# Interface edits in a minibinder against a DUF222 domain-containing protein

The target is a DUF222 domain-containing protein from Mycobacteriaceae.

Target sequence: MNEEESAVIDPTSAEALDEARTDISAARDAEAAGDAIHCHQYAQSAIDYAATTLLDPAATDREVVAARYYLREGFSLNGQADLCGVDSINTEREADSLSEEDRQWLDDYLSQRSHDTNRRHDFSHGR

Starting binder sequence: SSRFLRRIRRTRRYSRNLMEIFEYMDKFMEEQGYDLEEEFTVEEIWEAYNKLKDSPELRKALEEFAKEHGISVEDAMWLFLVFMWKLIKMNQ

The predicted pose of the binder on its target:
């Protein structure tokens, strides 16, 4: 009842992006284990979370670029790589349009696996 | 509402904003003559995508959606790809 309209259904841009990152990591682990069913399930979830970030008008440019990256990865892991290769959607160059600071953030973000709460950090303090 | 929308709503896993794009695109597809109560092969969905991506009707729909939601037309196109992919998954 309450869960149908809870705030949990509407994550912030950053929250959705972190879920997409976590799901891509899980999908890659499942693929490495030969578990195609869970790989595809995690890839589907990652696509949904990345799309949520893209729809959020508060998403920053660097969050949008990361979300597009996870969309491509999700499609690839689900066997739909041809969708992300469409030239009319020229997303591969958007990292080049980011500031140097945002490119560094993006590189760090995409290289970091999601871990337990011990690795979660507060942007105002922990980095 | 279509069979696609009924299934998507029942899962309750999608944000309100994502549900809005699915509802918008479902209506767009039906306006283009695609009966979303029907089953489609992966090949048929690809053919629809390739036809629609170059159409002025999709371009206009994406521009309107992008303006309404404060996103780029390119991102609206990514969301259309997500929608088309969900059609593939529903028909597998």
């Amino acid at each position: 009842m309450n869960e149908e309209e809870s705030a949990v259904i509407d994550p912030t841009s950053a929250e959705a992006l972190d879920e997409a990152r976590t799901d891509i990591s899980a999908a890659r682990d499942a693929e490495a284990a030969g578990d195609a069913i869970h790989c595809h399930q995690y890839a589907q979830s990652a696509i949904d979370y990345a799309a949520t970030t893209l729809l959020d008008p508060a998403a920053t440019d660097r969050e949008v670029v990361a979300a597009r990256y996870y969309l491509r990865e999700g499609f690839s892991l689900n066997g739909q790589a041809d969708l992300c290769g469409v030239d009319s959607i020229n997303t591969e160059r958007e990292a080049d349009s980011l500031s140097e600071e945002d490119r560094q953030w993006l590189d760090d973000y995409l290289s970091q696996r999601s871990h337990d709460t011990n690795r979660r950090h507060d942007f105002s303090h922990g980095r | 509402s279509s069979r696609f929308l009924r299934r998507i709503r029942r899962t309750r896993r999608y944000s309100r904003n994502l549900m809005e794009i699915f509802e918008y695109m479902d209506k767009f597809m039906e306006e283009q003559g695609y009966d979303l109560e029907e089953e489609f092969t992966v090949e048929e969905i690809w053919e629809a995508y390739n036809k629609l991506k170059d159409s002025p009707e999709l371009r206009k729909a994406l521009e309107e959606f992008a303006k309404e939601h404060g996103i780029s037309v390119e991102d609206a196109m990514w969301l259309f790809l997500v929608f088309m992919w969900k059609l593939i998954k529903m028909n597998q």

All structures here are predicted, and each binding outcome is computed from them rather than measured.

## p.Ile71Met + p.Leu81Asp

The mutant p.Ile71Met + p.Leu81Asp scores below the starting design, which remains the parent sequence. In a binder loop, Met71 rests against target Leu55 just as isoleucine does. In helix 5, Asp81 gives up leucine's packing against target Leu83 and lies against Cys84. The cost of desolvating a carboxylate beside these nonpolar residues may explain the loss, although the edits are not separated.

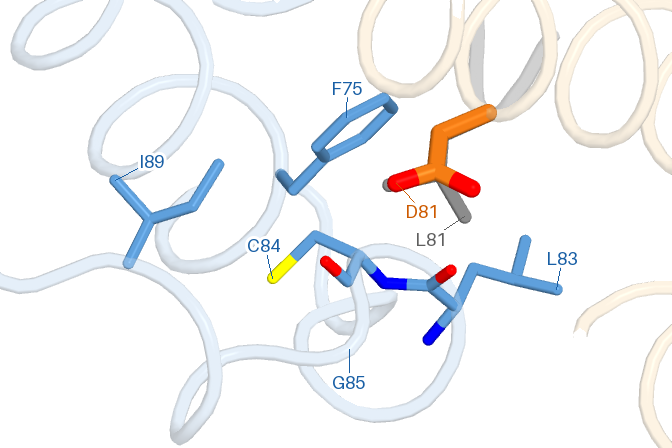
The p.Leu81Asp site, with the old side chain gray, the new one orange, and target residues including Phe75, Leu83 and Cys84 blue. In every panel, a dashed line is a polar contact in that particular model; the text counts only contacts that most of the models share.

## p.Gly70Val + p.Glu74Ala

Predicted binding is essentially unchanged by p.Gly70Val + p.Glu74Ala, and neither edit is kept. Binder loop position 70 makes no lasting contact with either residue in place. Ala74 removes a negative charge near target Glu94 and touches Asn90, which suggests that the original repulsion costs little.

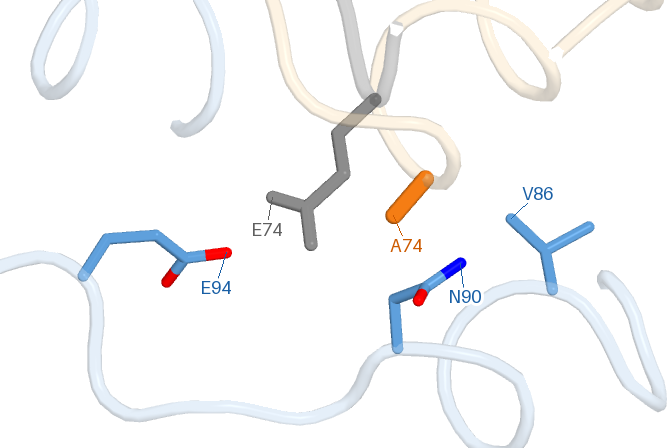
The p.Glu74Ala site beside target Val86, Asn90 and Glu94.

## p.Trp78Leu

With p.Trp78Leu, predicted affinity increases, and this mutant becomes the parent sequence. The tryptophan in helix 5 spans target Leu54, Leu71, Arg72, Phe75, Cys84 and Ile89. Leucine retains only Leu71, while binder Leu18 gains contact with target Ala51. The shrinking footprint does not explain the gain; perhaps the smaller side chain lets this version of the helix settle more comfortably.

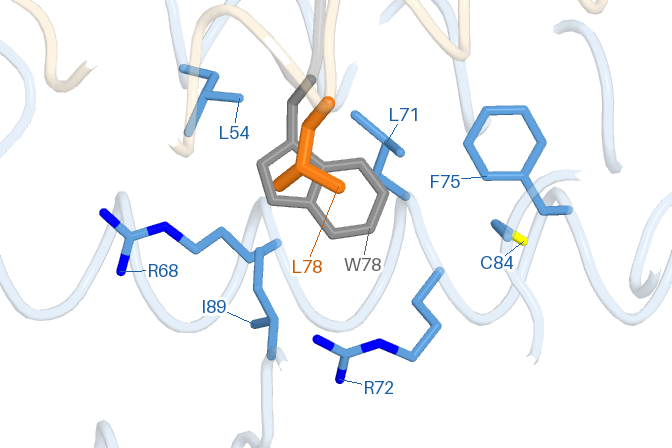
The p.Trp78Leu site among target residues including Leu54, Leu71, Arg72 and Phe75.

## p.Asp75Asn + p.Trp85Phe

The pair p.Asp75Asn + p.Trp85Phe brings a predicted gain and is carried forward. Binder Asp75 forms a salt bridge with target Arg68. Asparagine, whose amide can both donate and accept, instead hydrogen-bonds to Arg68 and to the backbone of target Leu54.

Farther along helix 5, Phe85 keeps tryptophan's contacts with target Phe75, Asn78 and Gln80 and adds Gln44, Ile47 and Leu83, as though the smaller ring seats better. Other contacts shift too, and either edit could account for the gain.

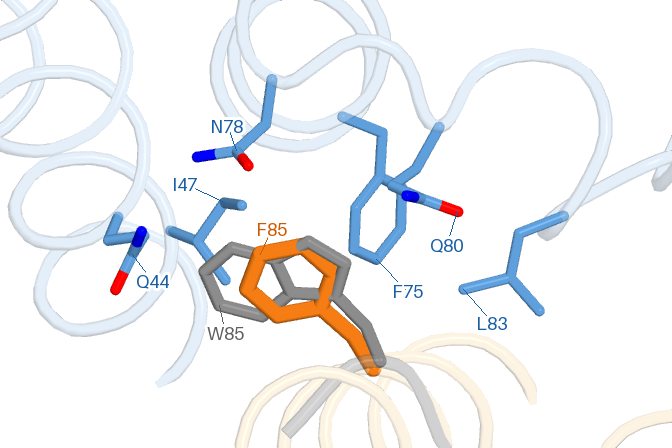
The p.Trp85Phe site with target Gln44, Ile47, Phe75, Asn78, Gln80 and Leu83.

## p.Asn17Met + p.Gly70Tyr

The mutant p.Asn17Met + p.Gly70Tyr scores about level with the parent sequence and is set aside. Met17 in binder helix 2 lies against target Leu55, as asparagine does, and Tyr70 only grazes target Pro57, like glycine. The added nonpolar surface apparently finds little to cover.

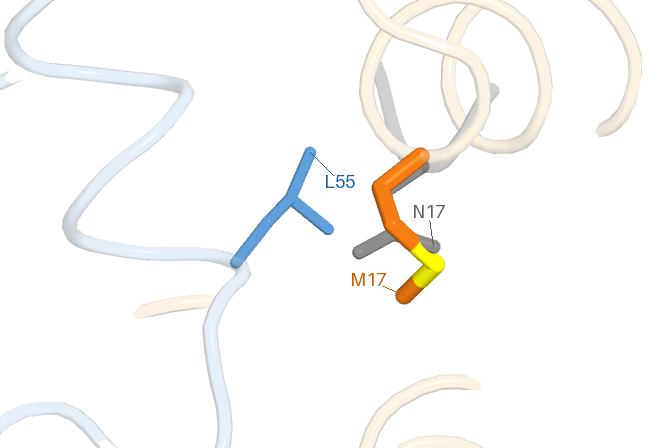
The p.Asn17Met site next to target Leu55.

## p.Ile71Val + p.Val82Lys

A large predicted loss follows p.Ile71Val + p.Val82Lys, so the parent sequence stands. Before the edits, binder Ile71 touches target Leu55, and Val82 in helix 5 nestles against target Ile47 and Leu71. The mutant cannot be placed reliably, leaving its contacts unknown. A long, charged lysine on that hydrophobic patch is the likelier cause, though Val71 may contribute.

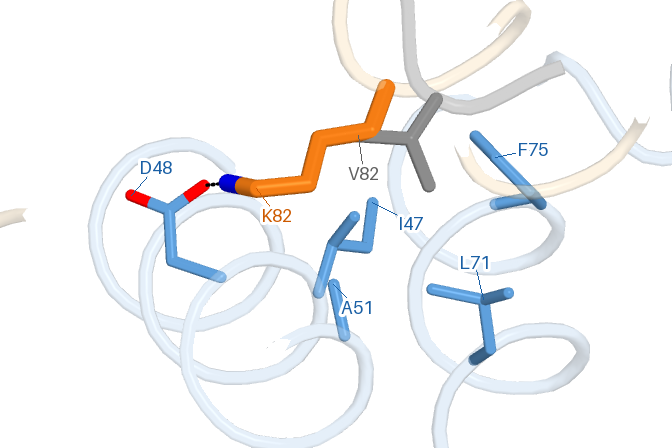
The p.Val82Lys site with target Ile47, Asp48, Ala51, Leu71 and Phe75.

## p.Trp46Ile + p.Ile88Val

Combining p.Trp46Ile + p.Ile88Val leaves predicted binding much the same, and the pair is dropped. Position 46 in binder helix 3 shifts from target Leu83 to Asp82. In helix 5, Val88 merely brushes target Gln80 and Leu83, where isoleucine packs against the latter. Neither position seems to need its full bulk, although new contacts elsewhere may compensate.

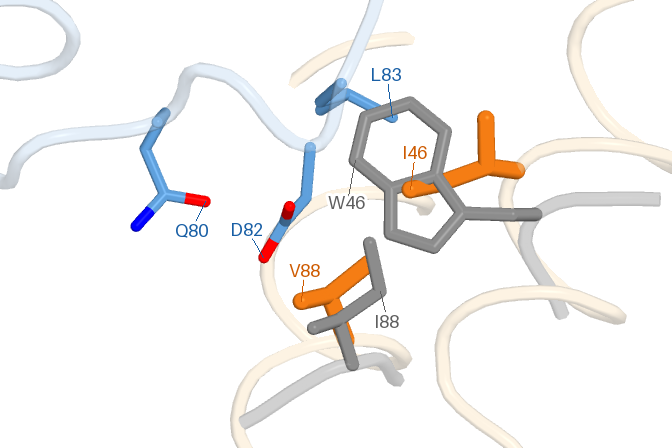
The p.Trp46Ile + p.Ile88Val sites around target Gln80, Asp82 and Leu83.

## p.Ile71Trp

Predicted affinity holds roughly steady with p.Ile71Trp, which is not retained. The loop tryptophan keeps contact with target Leu55, hydrogen-bonds to its backbone and reaches Pro57. Among other rearrangements, binder Phe65 leaves target Leu55 and binder Leu78 leaves target Leu54, so gains and losses may cancel.

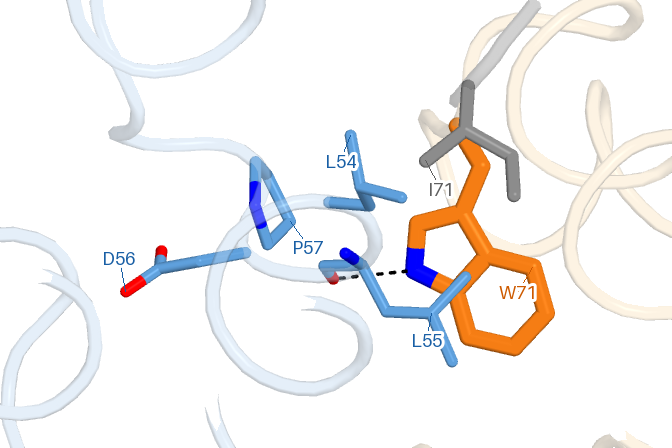
The p.Ile71Trp site along target Leu54, Leu55, Asp56 and Pro57.

## p.Tyr14Ser + p.His69Ser

No clear predicted gain or loss comes from p.Tyr14Ser + p.His69Ser, and the parent sequence stays. Serine at binder loop position 14 loses tyrosine's packing against target Asp48, and binder Arg12 loses its salt bridge to that residue. Position 69 in helix 4 still skims target Pro57. These particular contacts with Asp48 appear dispensable.

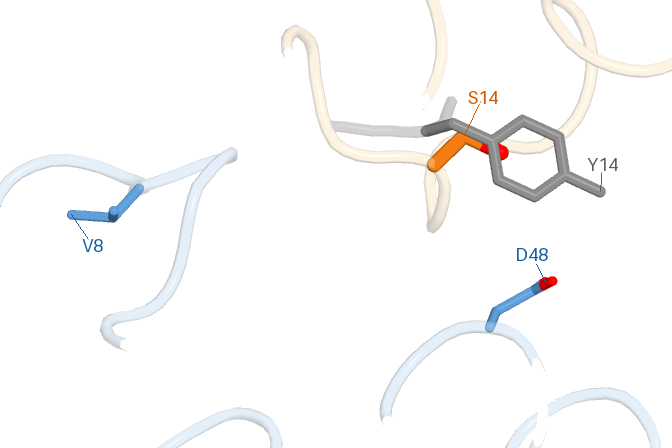
The p.Tyr14Ser site with target Val8 and Asp48.

## p.His69Leu + p.Val82Met

The mutant p.His69Leu + p.Val82Met scores far below the parent sequence and is discarded. Binder His69 has only a glancing contact with target Pro57, whereas Val82 sits against target Ile47 and Leu71. No dependable arrangement emerges for the mutant. Because methionine is nonpolar, excess length at position 82 would explain both this result and the lysine mutant better than charge alone, though neither edit is tested singly.

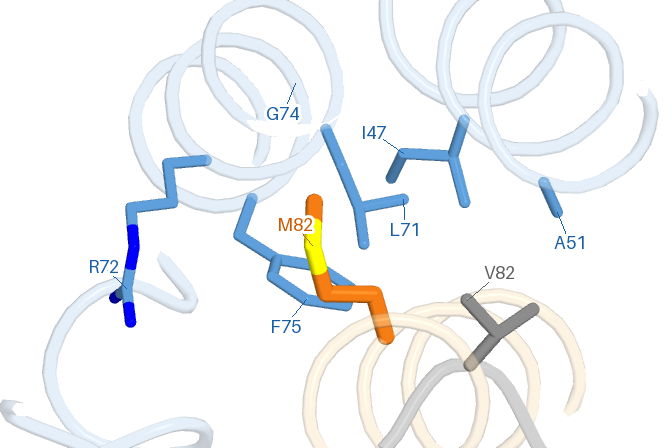
The p.Val82Met site, with the mutant overlaid on the earlier design's pose, near target Ile47, Ala51, Leu71 and Phe75.

## p.Leu78Trp + p.Leu81Arg

Predicted binding is improved by p.Leu78Trp + p.Leu81Arg, giving a new parent sequence. The restored Trp78 keeps leucine's contacts with target Leu54, Arg68 and Leu71, loses Ile89, and adds Arg72, Phe75 and Cys84. Arg81 packs against target Phe75 as leucine does, and also hydrogen-bonds to the backbone of target Leu83, a dual role suited to its aliphatic stem and polar tip. Since leucine scores above tryptophan in the starting design, either Arg81 drives this gain or the preference at 78 depends on its neighbors.

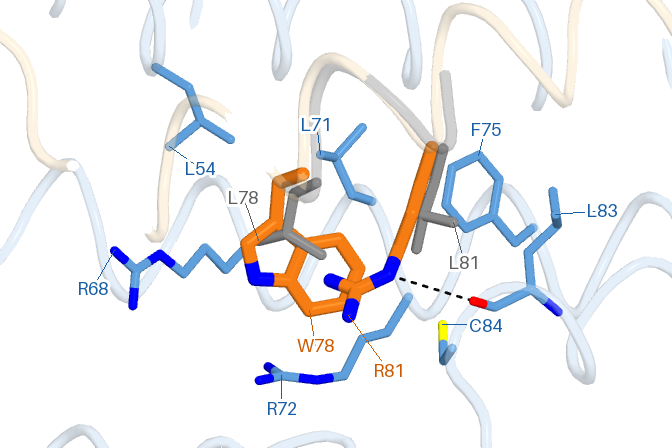
The p.Leu78Trp + p.Leu81Arg sites facing target residues including Leu71, Arg72, Phe75 and Leu83.

## p.Trp46Phe + p.Asn75Trp

Predicted affinity decreases sharply with p.Trp46Phe + p.Asn75Trp, and both edits are rejected. Binder Phe46 preserves contact with target Asp82 and Leu83 and adds Gln80. Trp75 lies against target Leu54 and Val64 but forfeits the hydrogen bonds to the Leu54 backbone and Arg68. Leaving those polar groups unpaired beside a bulky ring is the more plausible source of the loss.

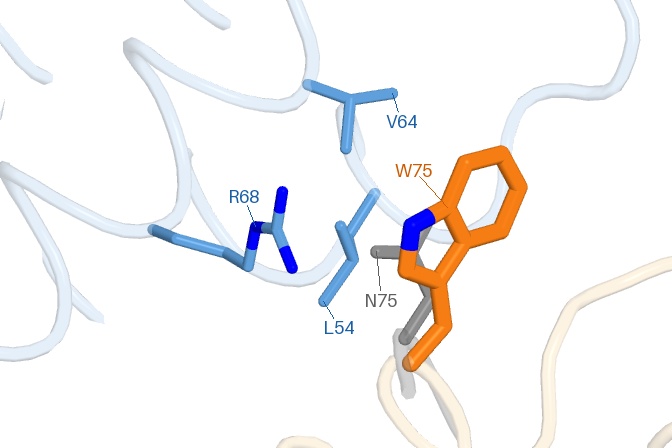
The p.Asn75Trp site with target Leu54, Val64 and Arg68.

## p.Glu74Arg

The edit p.Glu74Arg leaves predicted binding effectively unchanged and is not adopted. Where glutamate hardly reaches target Arg68, arginine forms a salt bridge with target Asp96 and a hydrogen bond with Asn90. It also presses its positive charge close to Arg68, which may offset those attractions.

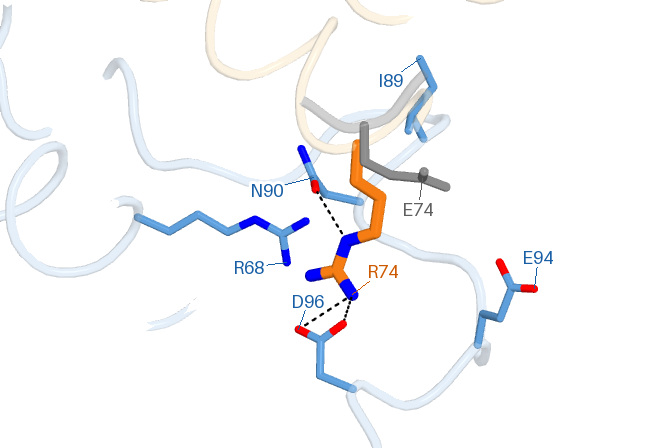
The p.Glu74Arg site among target Arg68, Ile89, Asn90, Glu94 and Asp96.

## p.Phe65Trp + p.Phe85Val

With p.Phe65Trp + p.Phe85Val, predicted binding is reduced, so both phenylalanines stay. Trp65 in binder helix 4 loses contact with target Leu55. Val85 still meets target Phe75, Gln80 and Leu83 but no longer reaches Gln44, Ile47 or Asn78. Lost packing at either site could be responsible.

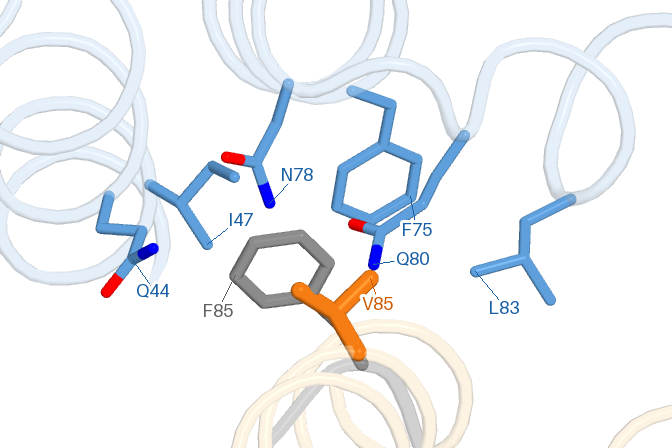
The p.Phe85Val site with target Gln44, Ile47, Phe75, Asn78, Gln80 and Leu83.

## p.Ser15Gln + p.Leu18Phe

The mutant p.Ser15Gln + p.Leu18Phe scores on a par with the parent sequence and does not replace it. Binder loop position 15 remains in only light contact around target Asp10 and Thr52. Phe18 in helix 2 extends leucine's contact with target Asp48 to Ala51 and Thr52, without evident benefit.

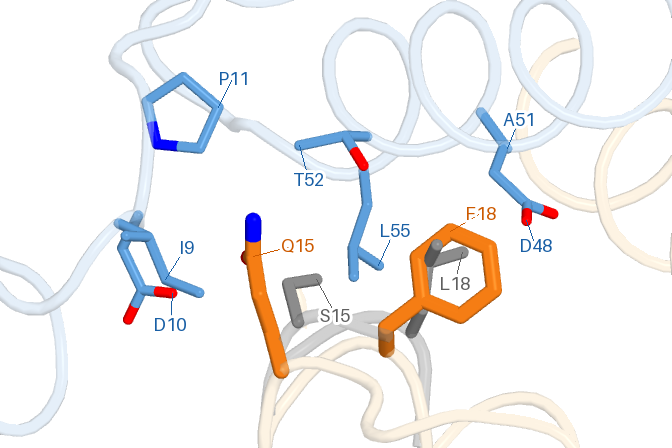
The p.Ser15Gln + p.Leu18Phe sites near target residues including Asp10, Asp48, Ala51 and Thr52.

## p.Asn75Phe + p.Trp78Tyr

The pair p.Asn75Phe + p.Trp78Tyr produces a large predicted loss and is not kept. Binder Phe75 touches target Leu54, Val64 and Arg68, but its ring cannot replace asparagine's hydrogen bonds. Tyr78 hydrogen-bonds to target Arg72 while losing target Phe75 and Cys84. The resemblance to the Trp75 mutant points toward binder position 75, although Tyr78 may share the cost.

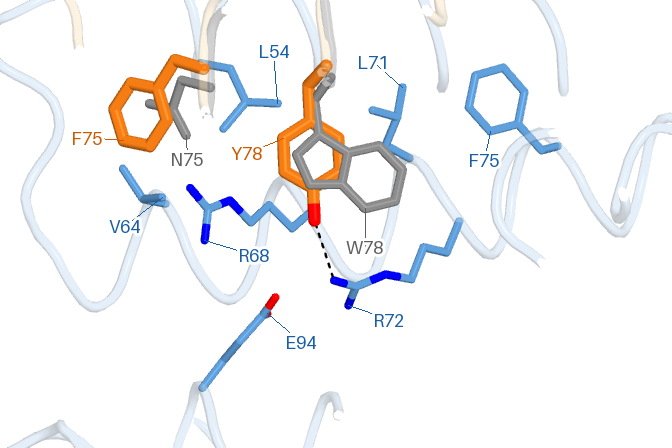
The p.Asn75Phe + p.Trp78Tyr sites with target residues including Leu54, Val64, Arg68 and Arg72.

## The resulting design

The best design of the series is the starting sequence with p.Asp75Asn + p.Leu81Arg + p.Trp85Phe. It scores far above the start, and its interface is predicted with confidence.

Final binder sequence: SSRFLRRIRRTRRYSRNLMEIFEYMDKFMEEQGYDLEEEFTVEEIWEAYNKLKDSPELRKALEEFAKEHGISVENAMWLFRVFMFKLIKMNQ

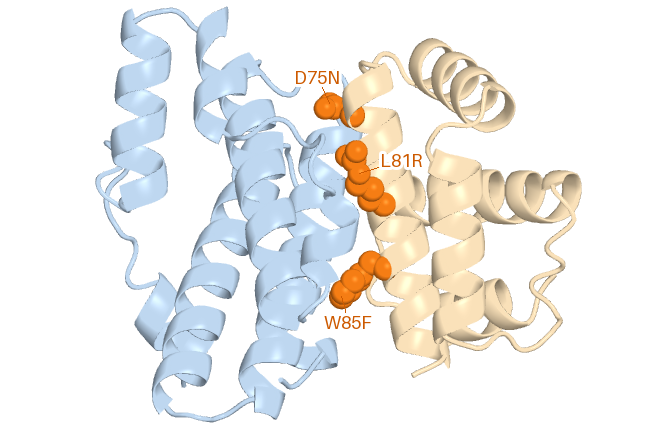
The whole final complex, with the target pale blue, the binder pale orange and side chains that differ from the start as orange spheres.

## What the target wants from a binder

The predictions favor an interface carried by binder helix 5, with hydrophobic packing flanked by hydrogen bonds to the target backbone. Most preferences are inferred from paired edits. Position 75 suits a compact amide that pairs with target Leu54 and Arg68. Position 78 takes leucine or tryptophan against target Leu71, with tryptophan accompanying Arg81 in the best design. Arginine at 81 covers target Phe75 and reaches the Leu83 backbone, a small valine at 82 fits against target Ile47, Ala51 and Leu71, and phenylalanine at 85 spans the surface from target Ile47 to Leu83.

The edits tried at binder positions 14, 15, 17, 18, 70, 74 and 88 make little predicted difference, even when they add contacts. The predictions argue against aromatic rings at 75, an acidic residue at 81, long side chains at 82 and, less certainly, a small residue at 85.